The surface this nanobody covers on a bacterial acyl-CoA thioester hydrolase is mostly helical, with a strand and a loop along its edge. It mixes exposed hydrophobic side chains with charged ones. All the structures and outcomes here come from prediction, and none has been tested in an experiment.

Target sequence: MGEYRAKVRPEWIDYNGHLSEPYYVLVFGDATTALMDRTGIDPEYRQRNDASLYTVEAHVRYLHEVGPDAELVVSTAVLDVGIKKLRLCHEMRAGGELVATEELLCLHVTAGRTSAFPGEIARRLGRHLAPLPDYAGRAIA

Starting nanobody: QVQLQESGGGLVQAGGSLRLSCAASGSNLRNALMGWYRQAPGKQREFVAISVLFFANYAGSVKGRFTISRDNAKNTVYLQMNSLEPEDTAVYYCNVYSVGEDYWGQGTQVTVSA

Modelled complex:
């Protein structure tokens, strides 16, 4: 299962005693890197091919406040694997409660140009496919 | 893995200024949190400043006197330290946090004389 775990640090807490917005995004970004590492878009692949995943669109929902000392668990699902596009959804939980989500559209880039995923990487990404959640594709209303 | 190079420490009189630099190289830096911690003799290492995305956060004891900045093209973080006091004397450590892991520099000594 594609999970990433992070412990909230005291420096991440604002004056109101809650996790500040940029650290949700930090933890989500690290969850994306963890997925990349598990699916073959790891540091060696990235260095050898001058490769990256570029996030081209993100939609974050902040559902509940998070207190100090919380352990965050991020589940990552692949919603669609295109030839060179990847649609992801991260769900962040604290104490079992869903506290935030991030839906992403990413492009695979090598040597400064968009490019197809290698077959083995596409297959490994496909192992993480999951149905679209009910909130997928929503815009700010 | 992440390699860190720190510079800029030294001896300065109270009221003076110093600028610390830390250059990071390695993997998994695209989303890294970069910052500064310090440790005075006989005390625990304490948070000084961090830079994440478009934000900076500071320990209360240095707010208004210290400024963190980041050059993402060079993966380098800076700490501008103004109005230095003897209580700022410590070894200053560069920190990189990425994908759940902390990476630390060897530290640079800052000494503020009265």
């Amino acid at each position: 299962m594609g999970e990433y775990r992070a412990k909230v640090r005291p420096e991440w807490i604002d004056y109101n005693g809650h996790l500040s917005e940029p650290y949700y995004v930090l933890v989500f970004g690290d969850a994306t890197t963890a997925l990349m590492d598990r699916t073959g878009i790891d540091p060696e692949y990235r260095q050898r091919n001058d490769a990256s995943l570029y996030t081209v669109e993100a939609h974050v929902r902040y559902l509940h406040e998070v207190g100090p000392d919380a352990e965050l668990v991020v589940s990552t699902a692949v919603l669609d694997v295109g030839i060179k596009k990847l649609r992801l959804c991260h769900e962040m939980r604290a104490g079992g409660e869903l506290v935030a989500t991030e839906e992403l559209l990413c492009l695979h880039v090598t040597a400064g140009r968009t490019s197809a995923f290698p077959g083995e990487i596409a297959r490994r990404l496909g192992r993480h496919l999951a149905p679209l959640p009910d909130y997928a594709g929503r815009a700010i209303a | 893995q992440v390699q860190l190079q720190e510079s800029g420490g030294g001896l300065v009189q109270a009221g003076g200024s110093l600028r610390l630099s830390c250059a990071a190289s390695g993997s998994n830096l695209r989303n890294a949190l970069m910052g500064w911690y310090r440790q005075a003799p006989g005390k625990q290492r304490e948070f000084v400043a961090i830079s994440v995305l478009f934000f900076a956060n500071y320990a209360g004891s240095v707010k208004g006197r210290f400024t963190i900045s980041r050059d993402n093209a060079k993966n380098t973080v800076y700490l501008q330290m103004n109005s230095l006091e003897p209580e700022d004397t410590a070894v200053y450590y560069c920190n990189v946090y990425s994908v759940g892991e902390d990476y630390w520099g060897q530290g640079t000594q800052v000494t503020v004389s009265a």

Residues are numbered sequentially along each chain, with no antibody numbering scheme. Edits are always on the binder, and each design is built on the current lead, initially the starting nanobody.

Asn28→Trp/Leu53→Ile/Asp102→Glu reaches into all three CDRs. Asn28 rests on target Thr33 and hydrogen-bonds to Arg46, Leu53 lies against target Pro22 and Val25, and Asp102 forms a salt bridge with target Arg9. The prediction is a large loss in affinity, with no reliable pose. Extra bulk, altered branching or a longer acid could each be responsible.

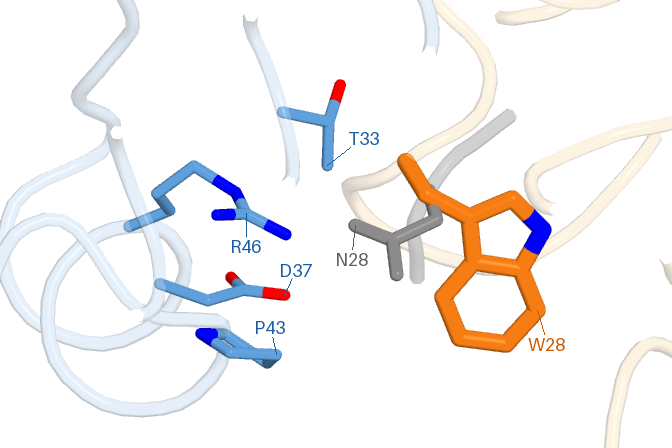
Asn28→Trp near target Thr33, Asp37, Pro43 and Arg46, with the old side chain gray, the new one orange and target residues blue. These views use one predicted model apiece and draw its polar contacts as dashes; a bond that most other predictions lack is treated as absent in the text.

Let's talk about Ser98→Trp, in CDR3, where the serine just grazes target Asp30. It hurts predicted binding badly. No convincing complex emerges, perhaps because these surroundings cannot accommodate an indole.

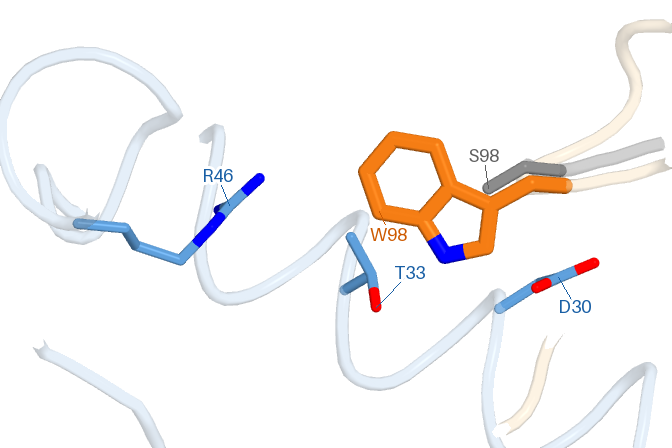
Ser98→Trp with target Asp30, Thr33 and Arg46.

Tyr97→Ser/Ser98→Asp/Gly100→Asp stays within CDR3. Tyr97 sits against target Arg9, Trp12 and Leu26, Ser98 is beside target Asp30, and the Gly100 backbone hydrogen-bonds to target Tyr4. For this design, predicted binding is far lower and the pose is uncertain. Losing the ring and adding acids near the target's Asp30 are both plausible causes.

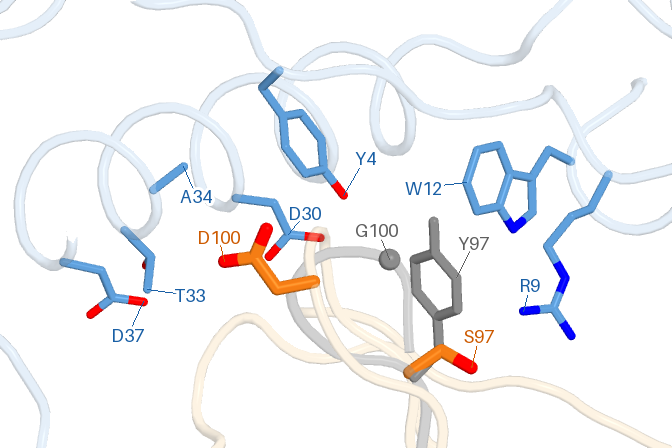
Tyr97→Ser and Gly100→Asp overlaid on the lead's pose, near target Tyr4, Arg9, Trp12 and Asp30.

Ser98→Tyr tries another ring in place of the serine that skims target Asp30. Modelled binding comes out weaker than for the current lead. The tyrosine only brushes target Thr33 and Arg46, while CDR1 lets go in several places: Ser27 leaves target Pro43, Asn28 loses its bond to target Arg46, and Asn31 loses its bond to the backbone of target Leu26. The ring may displace CDR1 while offering little in return.

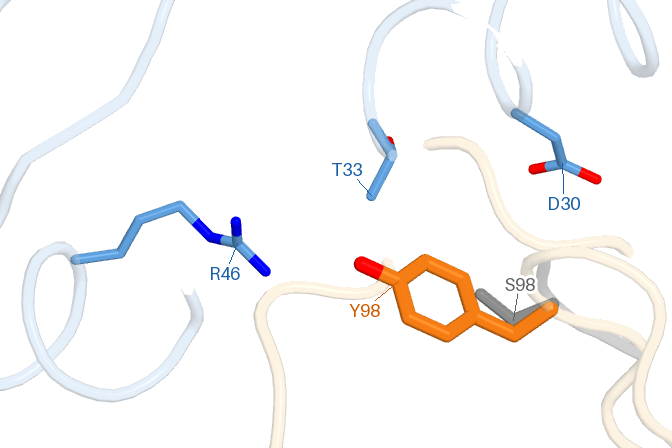
Ser98→Tyr with target Asp30, Thr33 and Arg46.

Asp102→Ser replaces the CDR3 acid that pairs with target Arg9. Against the target, it shows a large predicted loss in affinity, with no dependable pose. Serine cannot balance the arginine's charge, so the salt bridge probably helps anchor the loop.

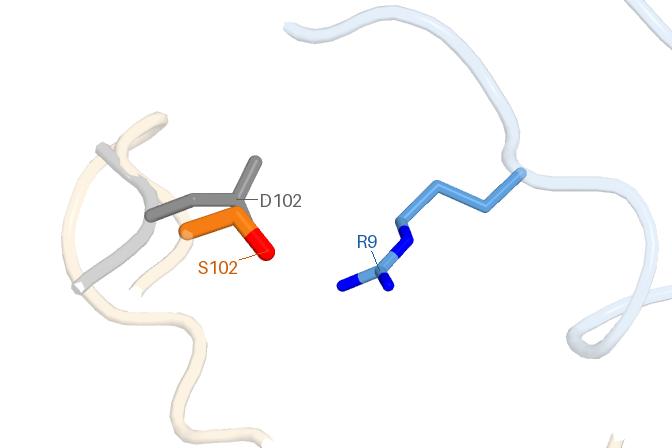
Asp102→Ser beside target Arg9.

Now consider Asn31→Lys/Leu53→Phe/Ser98→Trp. In CDR1, Asn31 hydrogen-bonds to target Asp30 and the Leu26 backbone, and leans on Gly29. Leu53 covers target Pro22 and Val25, and Ser98 grazes target Asp30. The combination helps predicted binding and becomes the current lead, with all three edits carried forward.

Phe53 now lies across target Val25 and Leu26, a hydrophobic patch well suited to a ring. Lys31 makes only glancing contact with target Leu26 and Thr55, as Trp98 does with target Asp30 and Thr33. Binder Ser27 and Asn28 lose their holds on target Pro43 and Arg46, respectively. No single edit can take the credit, but since Ser98→Trp fares so poorly alone, its effect appears to depend on the accompanying changes.

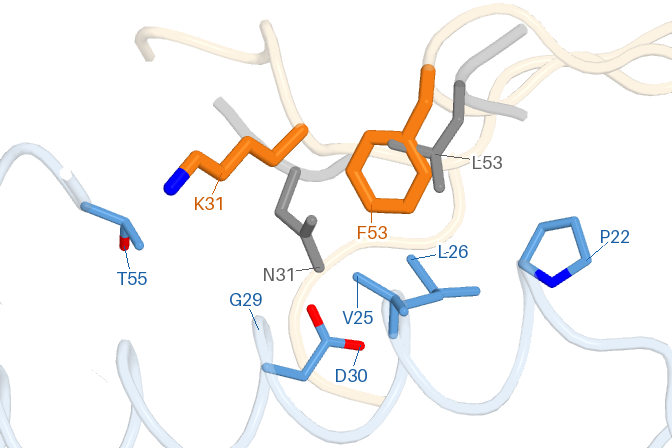
Leu53→Phe and Asn31→Lys among target Pro22, Val25, Leu26, Gly29, Asp30 and Thr55.

Tyr97→Glu puts an acid where the ring meets target Arg9, Trp12 and Leu26. Here predicted binding is much lower, and no pose is trustworthy. Glutamate could in principle pair with the arginine, but it is probably a poor substitute against the tryptophan and leucine.

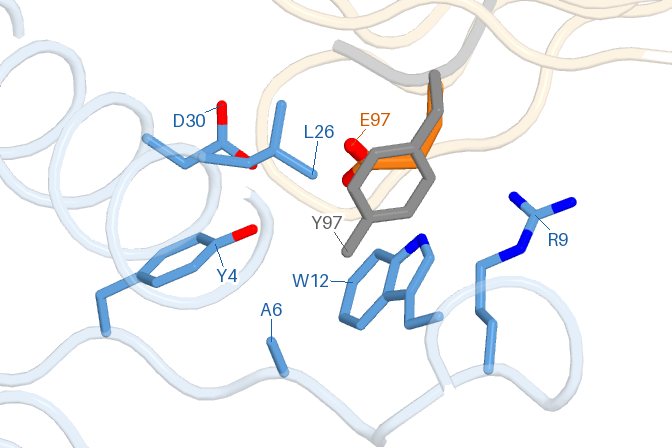
Tyr97→Glu with target Tyr4, Arg9, Trp12, Leu26 and Asp30.

Lys31→Arg/Tyr97→Phe/Trp98→Tyr keeps each side chain in its chemical family. Lys31 lightly touches target Leu26 and Thr55, Tyr97 nestles against target Arg9, Trp12 and Leu26, and Trp98 skims target Asp30 and Thr33. With these edits, computed binding comes out far weaker than for the current lead. There is no reliable pose to show which swap matters, so the missing hydroxyl at 97 is only one suspect.

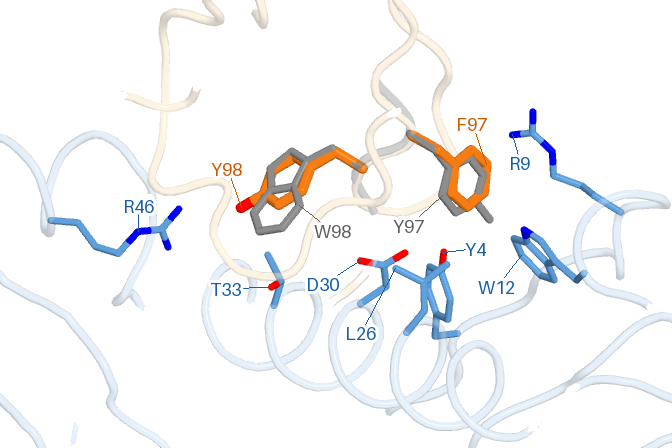
Tyr97→Phe and Trp98→Tyr near target Arg9, Trp12, Leu26, Asp30 and Thr33.

In Leu33→Ser/Tyr97→Phe/Val99→Ser, the original Leu33 of CDR1 shares target Trp12 and Leu26 with Tyr97. Val99 rests on target Thr33 and bonds through its backbone to Asp30. The result is a steep predicted loss in affinity, without a settled pose. The serines remove hydrophobic surface, a likely cost, though the change at 97 may contribute too.

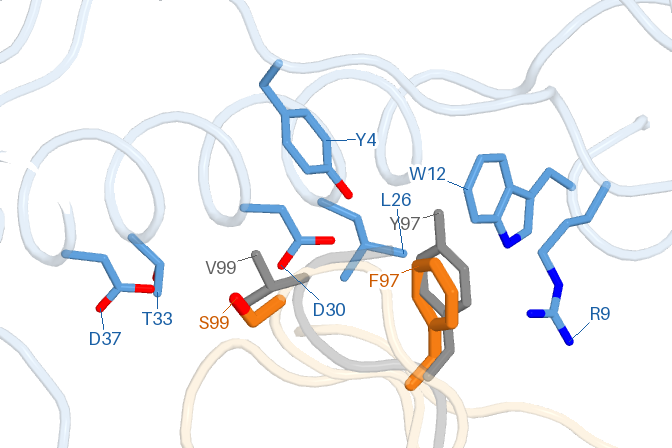
Tyr97→Phe and Val99→Ser near target Arg9, Trp12, Leu26, Asp30 and Thr33.

Let's look at Phe53→Leu/Tyr97→Pro/Gly100→Ser. Phe53 covers target Val25 and Leu26, Tyr97 spans target Arg9, Trp12 and Leu26, and Gly100 bonds to target Tyr4. The set hurts predicted binding severely and leaves the placement unclear. Two rings disappear, and proline and serine may both restrict the shapes CDR3 can adopt.

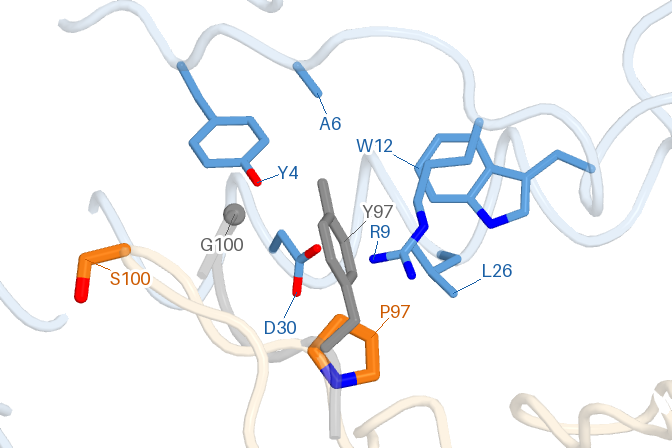
Tyr97→Pro and Gly100→Ser with target Tyr4, Arg9, Trp12 and Leu26.

Leu33→Gly/Val52→Ile/Gly100→Leu alters the leucine on target Trp12 and Leu26, the CDR2 valine on target Tyr23 and Leu26, and the glycine bonded to target Tyr4. For this trio, predicted binding is far lower, with no credible pose. It could open a gap at 33 while crowding the other sites.

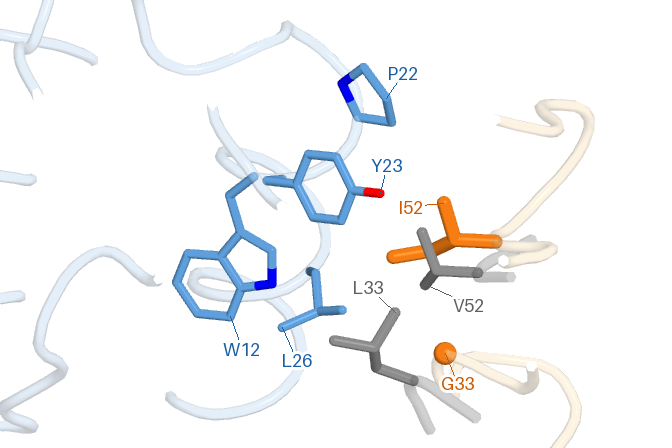
Val52→Ile and Leu33→Gly with target Trp12, Pro22, Tyr23 and Leu26.

Gly100→Ile changes only the residue whose backbone hydrogen-bonds to target Tyr4. Modelled binding comes out much weaker than for the current lead, and the complex is poorly defined. That bond needs no side chain, so glycine likely supplies a close approach or a backbone bend that isoleucine cannot.

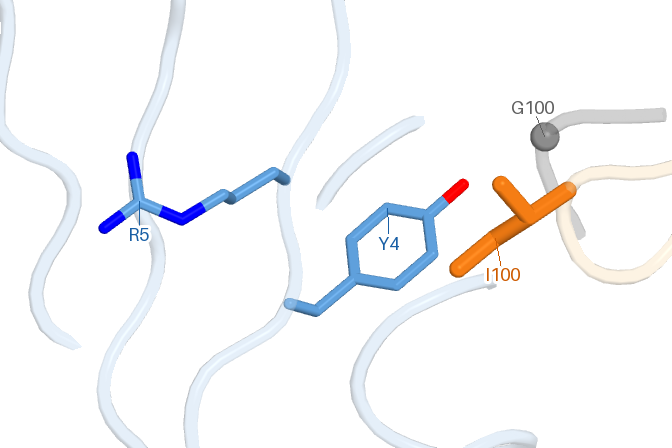
Gly100→Ile overlaid on the lead's pose, beside target Tyr4 and Arg5.

Leu33→Lys/Val52→Ser/Tyr97→Trp edits three residues that all touch target Leu26. Leu33 and Tyr97 also meet target Trp12, Tyr97 reaches target Arg9, and Val52 meets target Tyr23. This variant takes a large predicted loss in affinity and has no firm pose. Charge, polarity and a larger ring arrive together, and any of them might disrupt the hydrophobic cluster.

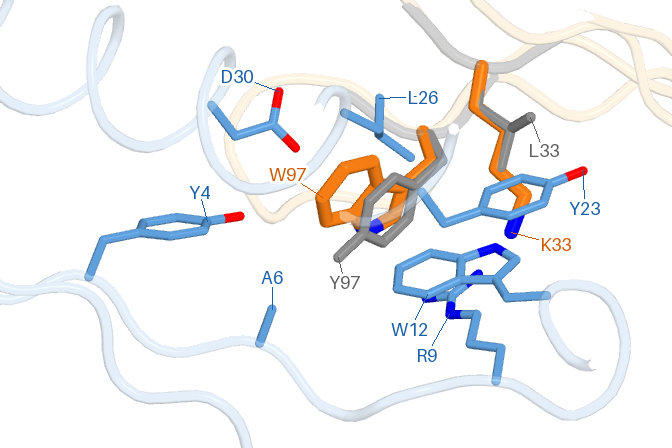
Tyr97→Trp and Leu33→Lys overlaid on the lead's pose, near target Arg9, Trp12, Tyr23 and Leu26.

Take Lys31→Ile, where the lysine only brushes target Leu26 and Thr55. It hurts predicted binding. Ile31 finds no lasting partner, although binder Asn28 gains a hydrogen bond to the backbone of target Ala51, Leu33 reaches target Tyr23, and Val52 reaches target Pro22. The contacts don't explain the decline; lysine's length or charge may suit this edge better.

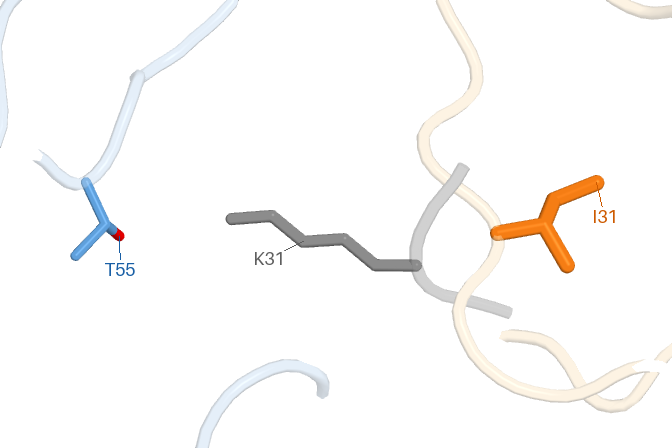
Lys31→Ile near target Thr55.

Tyr97→Arg puts a positive charge in place of the ring lying on target Arg9, Trp12 and Leu26. For this edit, predicted binding is far lower. Arg97 stays against target Trp12, hydrogen-bonds to Tyr4 and forms a salt bridge with Asp30, while binder Leu33 and Val52 again pick up target Tyr23 and Pro22. However, Arg97 gives up target Leu26 and sits close to the like charge of target Arg9, and Gly100 loses its bond to target Tyr4. Those costs seem to outweigh the new pairings.

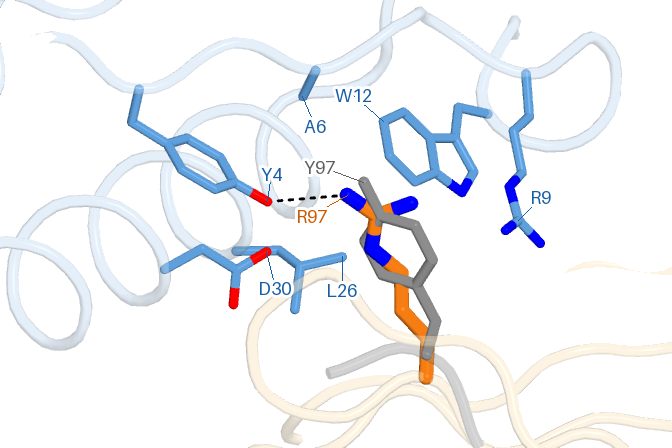
Tyr97→Arg with target Tyr4, Arg9, Trp12, Leu26 and Asp30.

Phe54→Gly removes a CDR2 ring that has no persistent contact with the target. With it, predicted binding comes out stronger than for the current lead, and the edit is kept. Gly54 has no steady partner either, so direct contacts offer no explanation. Glycine may let the loop seat its neighbors, Phe53 and Phe55, more comfortably.

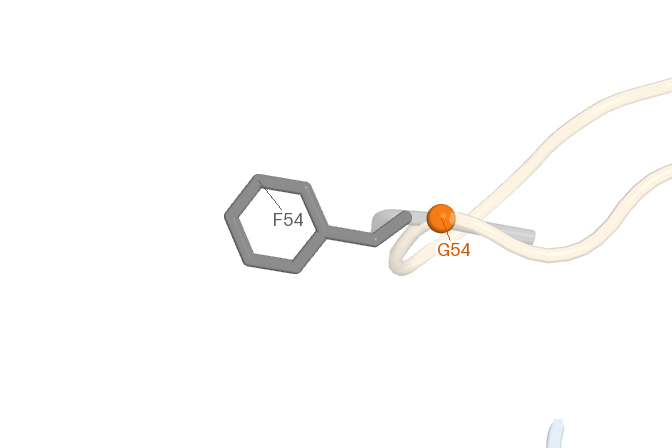
Phe54→Gly, with no target residue near enough to draw.

The best design overall is therefore Asn31→Lys/Leu53→Phe/Phe54→Gly/Ser98→Trp. It is predicted to bind far better than the starting nanobody, although confidence in its interface is only moderate.

Final nanobody: QVQLQESGGGLVQAGGSLRLSCAASGSNLRKALMGWYRQAPGKQREFVAISVFGFANYAGSVKGRFTISRDNAKNTVYLQMNSLEPEDTAVYYCNVYWVGEDYWGQGTQVTVSA

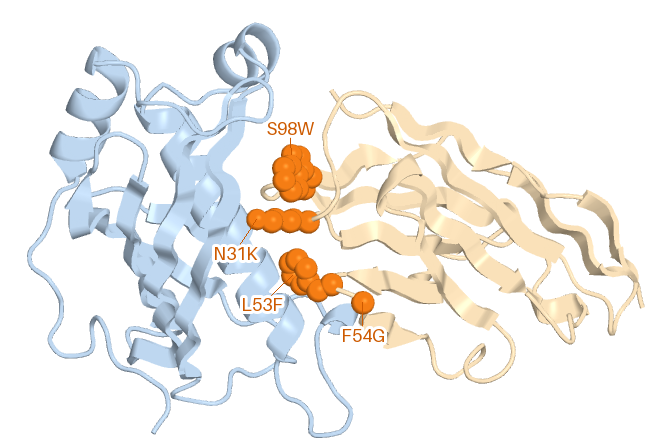
The final complex, with the target pale blue, the binder pale orange and side chains that differ from the start as orange spheres.

The predictions favor hydrophobic cover for the target's helical patch: binder Leu33 and Tyr97 on Trp12 and Leu26, Ile50 and Val52 on Tyr23, Phe53 on Val25 and Leu26, Phe55 on Pro22, and Val99 on Thr33. Around it, they favor binder Asp102 paired with target Arg9, and backbone hydrogen bonds from Val99 and Gly100 to target Asp30 and Tyr4, respectively. Binder Tyr37 and Asn57 hydrogen-bond to target Glu11, with Phe47 alongside, though none of these is varied.

Single edits give the firmest guidance, favoring tyrosine over either charge at binder position 97, glycine at 100 and 54, aspartate over serine at 102, and lysine over isoleucine at 31. The predictions discourage adding a ring at 98 on its own and, less certainly because those edits come in groups, making the hydrophobic residues at 33, 52 and 99 smaller or more polar.